# Design review: a minibinder against a DUF4375 domain-containing protein

A tryptophan on the target's first helix stood out in a site otherwise rich in acidic side chains. The target was a DUF4375 domain-containing protein, and the binder was a 63-residue minibinder. Every structure and binding outcome described here was computed rather than measured.

Target sequence: MDDADEIWNRATRGGGNAPREGDIALAASLAFHGLAMNGGVLHAFEVLSEEELSRARNGFVWLALPEVARFMEDTAQQIGDTDMEDEDAADALEESADDSYEHALPSDQALEDAFRRQLAERPEAFHPA

Starting binder: RYKYKKFSPIAASFIILELEGEEAAKYFRKLSEEEQLKLFKEIIKEHPELFKDNKFAQYVLKL

Co-folded model of the target and the binder:
Amino acid sequence: MDDADEIWNRATRGGGNAPREGDIALAASLAFHGLAMNGGVLHAFEVLSEEELSRARNGFVWLALPEVARFMEDTAQQIGDTDMEDEDAADALEESADDSYEHALPSDQALEDAFRRQLAERPEAFHPA
Amino acid sequence: RYKYKKFSPIAASFIILELEGEEAAKYFRKLSEEEQLKLFKEIIKEHPELFKDNKFAQYVLKL
Repeated sequence: MDDADEIWNRATRGGGNAPREGDIALAASLAFHGLAMNGGVLHAFEVLSEEELSRARNGFVWLALPEVARFMEDTAQQIGDTDMEDEDAADALEESADDSYEHALPSDQALEDAFRRQLAERPEAFHPA
Repeated sequence: RYKYKKFSPIAASFIILELEGEEAAKYFRKLSEEEQLKLFKEIIKEHPELFKDNKFAQYVLKL
């Protein structure tokens, strides 16, 4: 198993006992992504705390995925601007948020590619495998 | 109607970690995406009550 796979696997469990900057970024971004792909973007915003959402947004910035970070900021504002008790408005936001996320991050591979680029450029940002 | 057009191995791996444990999740992540999809479909079918309201899982069954 190569070091990238070990670091990735550790991040799916929270980034380890002594996480460095890259471990934190990857773990936070993966936590958001897993929820968004499993239950939708609005589900991820409902489940994660403000602090977890902020860490995920900062994690996407750190991974050089600024479009995803911008998507998260825009979506948080849209949630705040939407009457979620209006069922039609809430349904429209759910659909548009999921579409926008897919545009910003088109595949699981795009996230893994971003991670592998950062690992190659900044191996010291991750705790050793 | 819903825009789930792609299987997410990352989302599936988190579900497998919760249901089957760490060793199963590690095995799953080593598989090709085609093998991951096939295996995850089997898991969904084995736990119908857990996934009946899960939109991602119901979309995956249609692939």

The binder approached with its N-terminal loop, its first two helices and a stretch near its C terminus. Residues below belong to the binder unless marked as the target's. Each mutant was built on and compared with the current lead, initially the starting design.

## The N-terminal loop and the C-terminal contacts

The first mutant combined two loop changes, Y2F and S8G. Y2 had grazed target D98, while S8 lay against target M37 and hydrogen-bonded to target D108. Predicted affinity was sharply lowered, and no reliable pose emerged. Losing the serine hydroxyl may have mattered, but the two changes could not be separated.

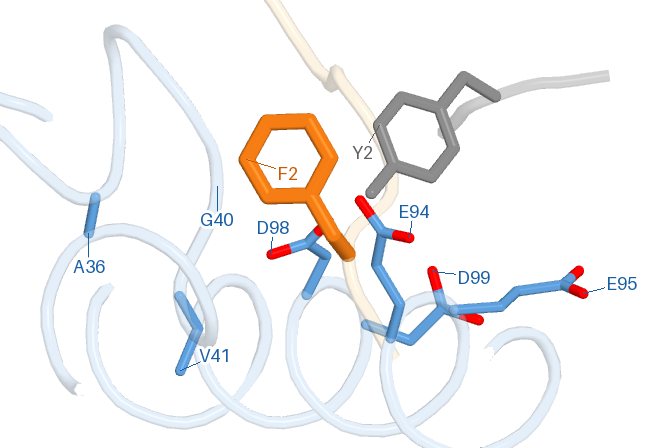
Y2F overlaid on the earlier pose near target G40, E94 and D98, with the old side chain gray, the new one orange and target residues blue. Only one of the repeated predictions is pictured each time, with dashes for its possible hydrogen bonds; the text goes by what most predictions agree on, which may be fewer bonds.

F56V shrank a helix 5 residue that rested on target N38. This mutant was predicted to underperform the current lead. Its placement was uncertain, so valine's shorter reach was only a possible cause.

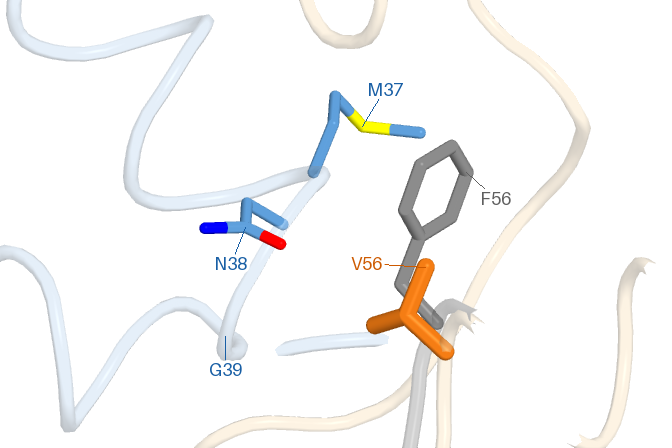
F56V overlaid on the earlier pose, with target M37, N38 and G39.

I15R in helix 1 came with N54M in a loop. I15 had brushed target N38, and N54 had hydrogen-bonded to it. Modelled binding was worse than the current lead's, with no dependable pose. Either the added charge or the lost amide could have been responsible.

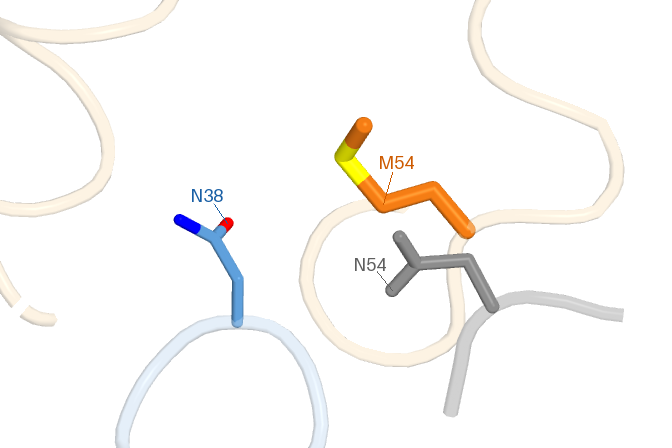
N54M beside target N38.

S8H put a ring in place of the serine touching target M37 and D108. For predicted binding, the change was strongly detrimental, and the binder could not be placed reliably. Together with the glycine mutant, this suggested a need for a small hydrogen-bond donor just before helix 1.

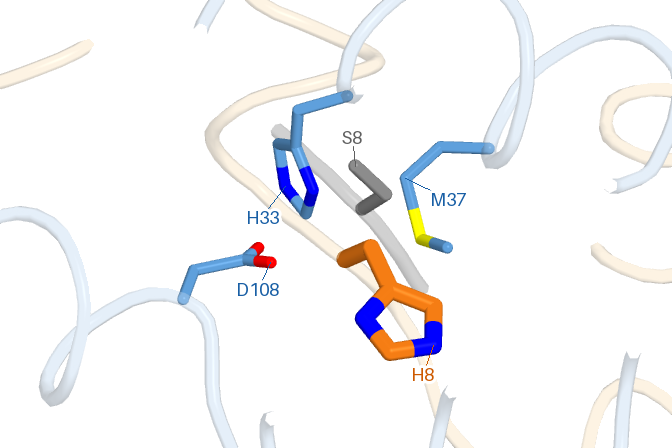
S8H with target H33, M37 and D108.

Y2H replaced the loop tyrosine that grazed target D98. Predicted affinity rose greatly, and this mutant became the current lead. H2 settled against target G39, G40 and D98, hydrogen-bonding to that aspartate and, through its backbone, to target E94. Y4 engaged target N38 as N54 released it, and K5 paired with target D99. The compact polar ring probably helped seat the whole loop.

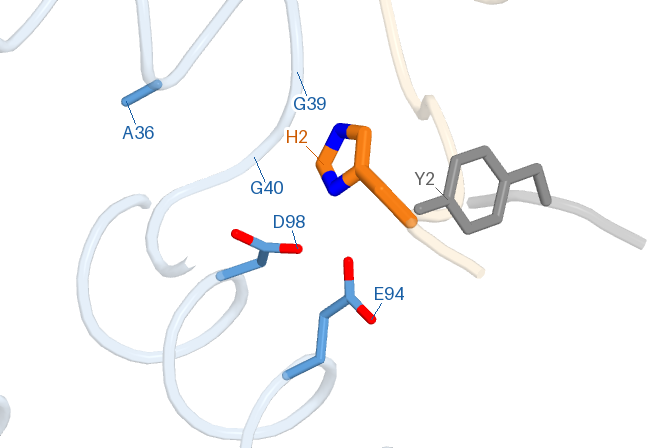
Y2H near target G39, G40, E94 and D98, with the old binder overlaid on the new pose.

## The helices facing the target's N-terminal region

F14M altered a helix 1 ring lodged among target T12, L30 and G34. In a word, the prediction was worse. Of those partners, methionine kept only T12, suggesting that a flexible chain filled the patch less well than a phenyl ring.

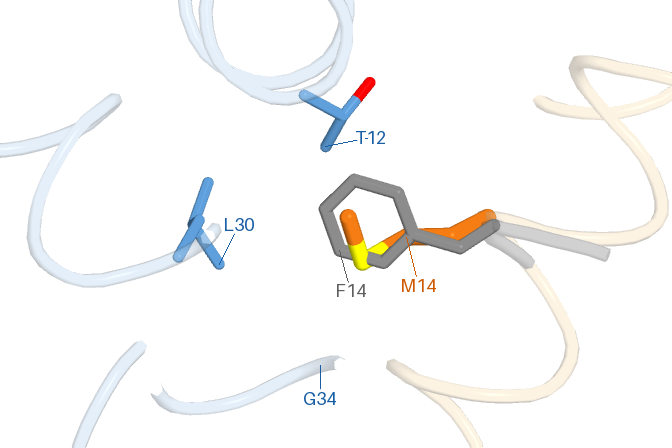
F14M with target T12, L30 and G34.

K26A trimmed a helix 2 lysine that lay along target M1 and N9. Relative to the current lead, computed affinity was greatly lowered. Alanine retained only the contact with target M1, a modest loss that did not fully explain the drop.

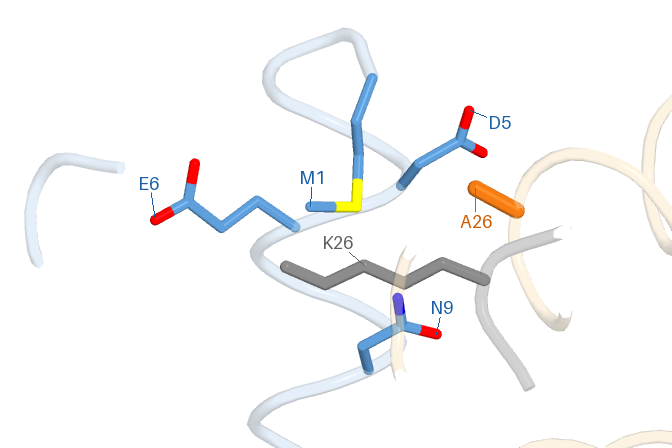
K26A with target M1, D5, E6 and N9.

E22D shortened the helix 2 glutamate that leaned on target R13 and formed a salt bridge with it. The mutant was expected to underperform the current lead. The bridge survived, but the packing disappeared, as did R29's hydrogen bond to target N9. The shorter acid apparently fitted less well in this background.

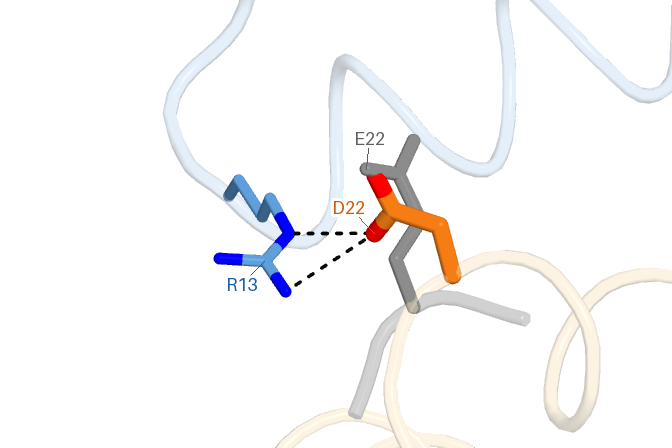
E22D beside target R13.

E22D and K26A were then combined, altering the residues that touched target R13, M1 and N9. Predicted binding was better than the current lead's, and both changes were carried forward. D22 kept its salt bridge, reached target M1 and made a backbone hydrogen bond to target N9, while A26 met target M1 and D5. Each change had been unfavorable alone, so shortening both perhaps let helix 2 settle in a way neither allowed separately.

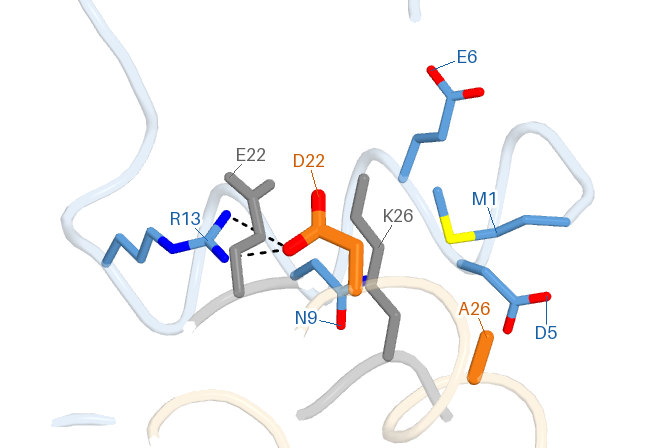
E22D and K26A with target M1, D5, N9 and R13.

## The loop edge and the central helix

H2Y restored tyrosine where histidine covered target G39 and G40 and hydrogen-bonded to target D98. As far as modelled binding went, this was detrimental. Tyrosine touched the same residues and made a backbone hydrogen bond to target E94, but lacked the bond to target D98, a likely source of histidine's advantage.

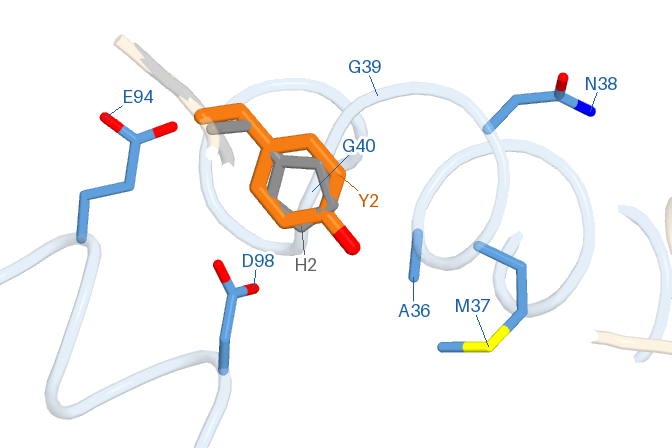
H2Y with target G39, G40, E94 and D98.

Y4P was paired with E23K. Y4 had rested on target N38 and hydrogen-bonded to its backbone, whereas E23 in helix 2 only skimmed target M1. Predicted affinity fell steeply. Neither new residue held a steady contact, and D22 lost its hold on target M1 and N9. Proline may have disturbed the loop, although its effect was not isolated.

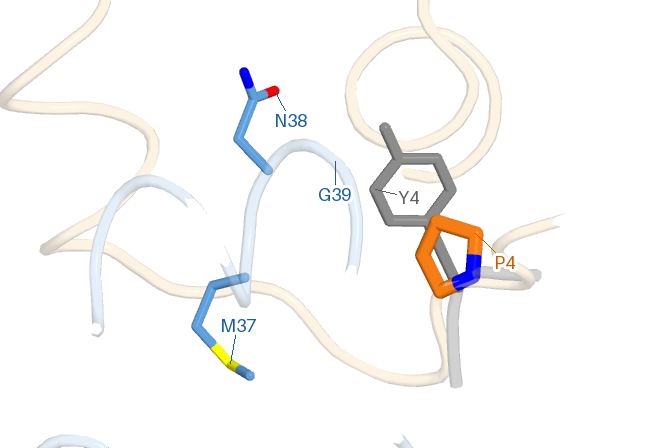
Y4P with target M37, N38 and G39.

F14Y and K30Y changed the ring against target T12, L30 and G34 and a helix 2 lysine paired with target D5. The predicted verdict was worse. Y14 kept its packing and added a hydrogen bond to the backbone of target A31, while Y30 lay against target M1 and D5 without a salt bridge. Burying a hydroxyl or removing the charge could have outweighed the new contacts.

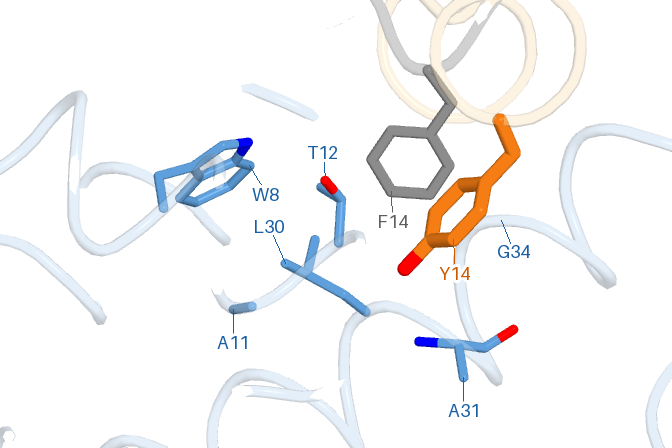
F14Y with target T12, L30, A31 and G34.

Another mutant joined Y4P, at the contact with target N38, to Y27E, at a helix 2 position with no regular target partner. Expected affinity was greatly lowered. Neither replacement engaged the target, and K30 lost its bridge to target D5. Proline, which cannot donate a hydrogen bond, was the common suspect in both Y4P mutants, though never tested alone.

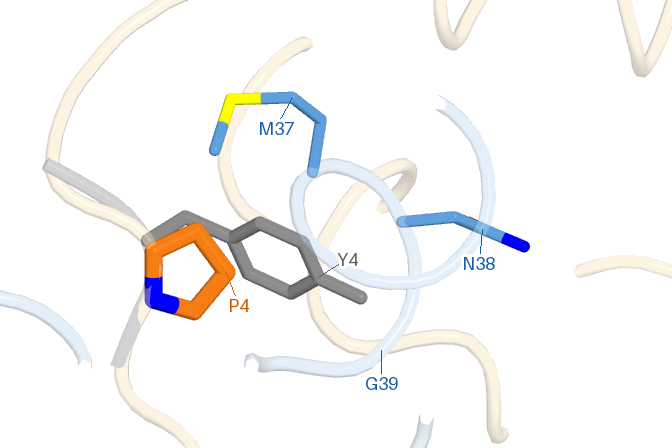
Y4P beside target M37, N38 and G39.

H2S and P9N replaced the histidine at target G39, G40 and D98 and the proline that began helix 1 against target D108. This mutant was predicted to fall far short of the current lead, and its pose was unresolved. Loss of either the histidine's contacts or the proline's rigidity was a plausible cause.

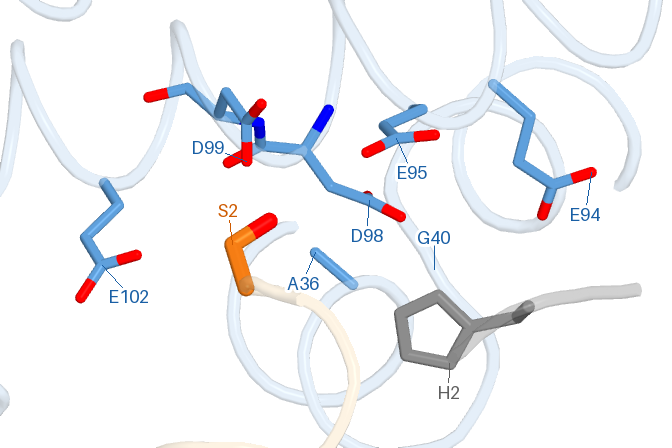
H2S overlaid on the earlier pose near target G40, E94 and D98.

L17N changed a helix 1 leucine nestled against target N9, T12 and R13. Computed binding was much worse than the current lead's. Asparagine made no lasting contact, suggesting that these polar target residues offered a surface better suited to nonpolar packing.

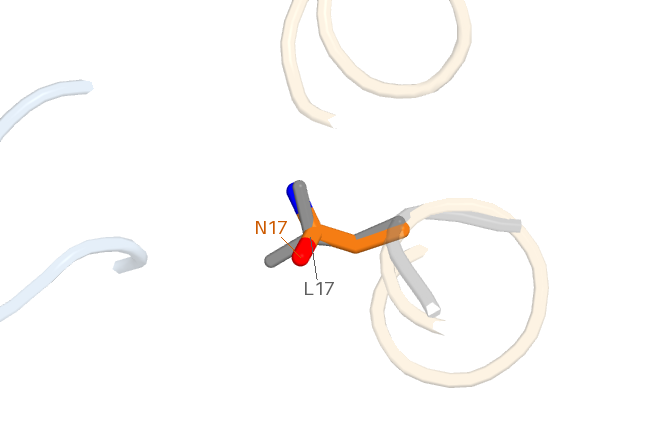
L17N with the old binder overlaid on the new pose and no target residue near enough to draw.

H2Y was combined with A11L in helix 1. H2 had contacted target G39, G40 and D98, while A11 scarcely reached target M37, N38 and D108. For predicted binding the pair was beneficial, and the mutant became the current lead. L11 pressed against target M37 and N38, Y2 covered target N38, G39, G40 and D98, and the backbones of R1 and Y2 bonded to target E94. Because H2Y alone had been unfavorable in the same background, the gain pointed to leucine, which probably filled space left by alanine.

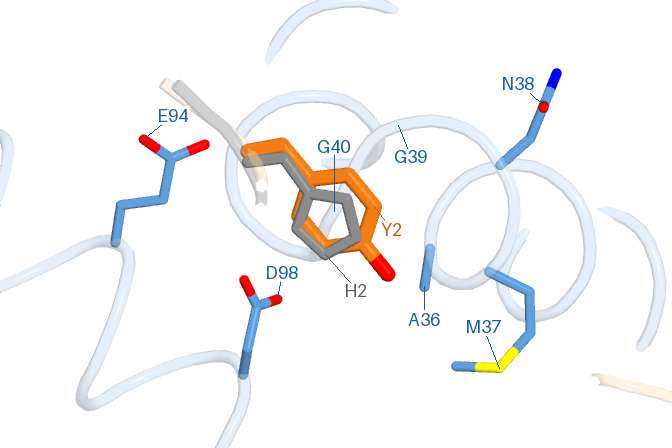
H2Y with target N38, G39, G40, E94 and D98.

## The acidic flanks

A26L and K30H altered helix 2, where A26 touched target M1 and D5 and K30 paired with that aspartate. Predicted affinity dropped sharply. Leucine kept alanine's partners, but histidine hardly reached target D5, and L17 slipped off target T12. Added bulk, the lost salt bridge or both may have shifted the helices.

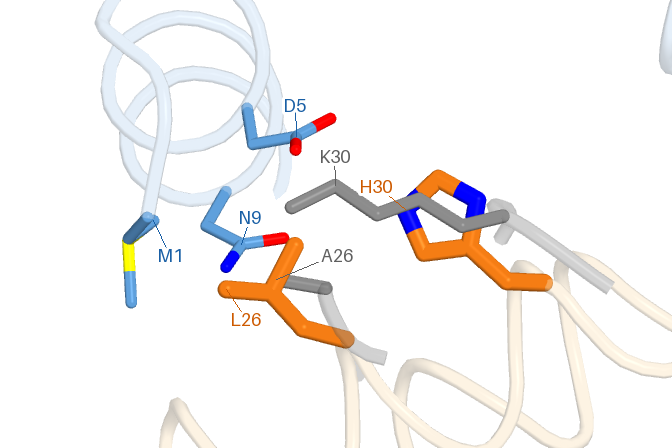
A26L and K30H with target M1, D5 and N9.

K5R exchanged the loop lysine paired with target D99 for arginine. In a word, the predicted effect was neutral, and the change was not kept. Arginine preserved that bridge, added another to target E102 and touched target D98. These extra contacts may have been too exposed to water to add much.

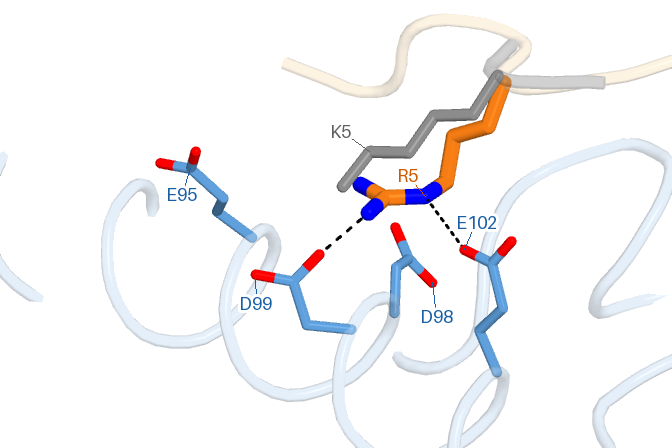
K5R with target E95, D98, D99 and E102.

## The whole interface

The best design carried A11L, E22D and K26A, with position 2 back at tyrosine. It was predicted to bind far better than the start, and its interface was modelled with confidence.

Final binder: RYKYKKFSPILASFIILELEGDEAAAYFRKLSEEEQLKLFKEIIKEHPELFKDNKFAQYVLKL

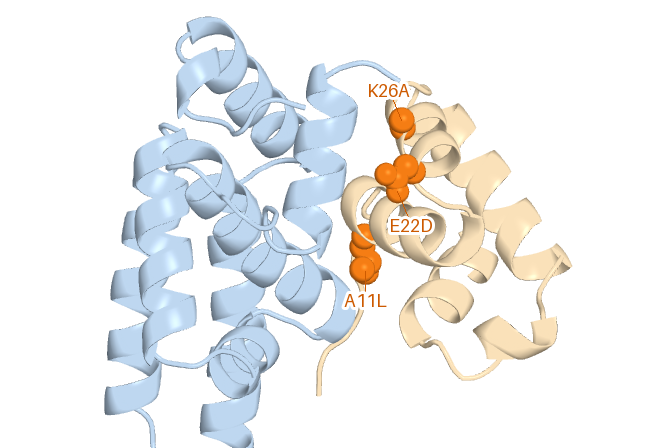
The final complex, with the target pale blue, the binder pale orange and the side chains changed from the start as orange spheres.

The predictions favored a nonpolar face on helix 1: L11 against target M37 and N38, F14 against target T12, L30 and G34, and L17 along the target's first helix. I10, never varied, covered target W8 and H33. In the loop, they favored a small donor at position 8 for target D108, tyrosine at position 4 for target N38, and either lysine or arginine at position 5. Histidine beat tyrosine at position 2 in direct comparisons but was never tried with L11.

On helix 2, the predictions favored short side chains at positions 22 and 26 only as a pair, and the best design kept R29 and K30 as positive partners for target D5. They argued against histidine at position 8, methionine at 14, asparagine at 17 and, in the starting design, valine at 56. Proline at position 4 and loss of the lysine at 30 also looked worth avoiding, though that evidence came only from double mutants.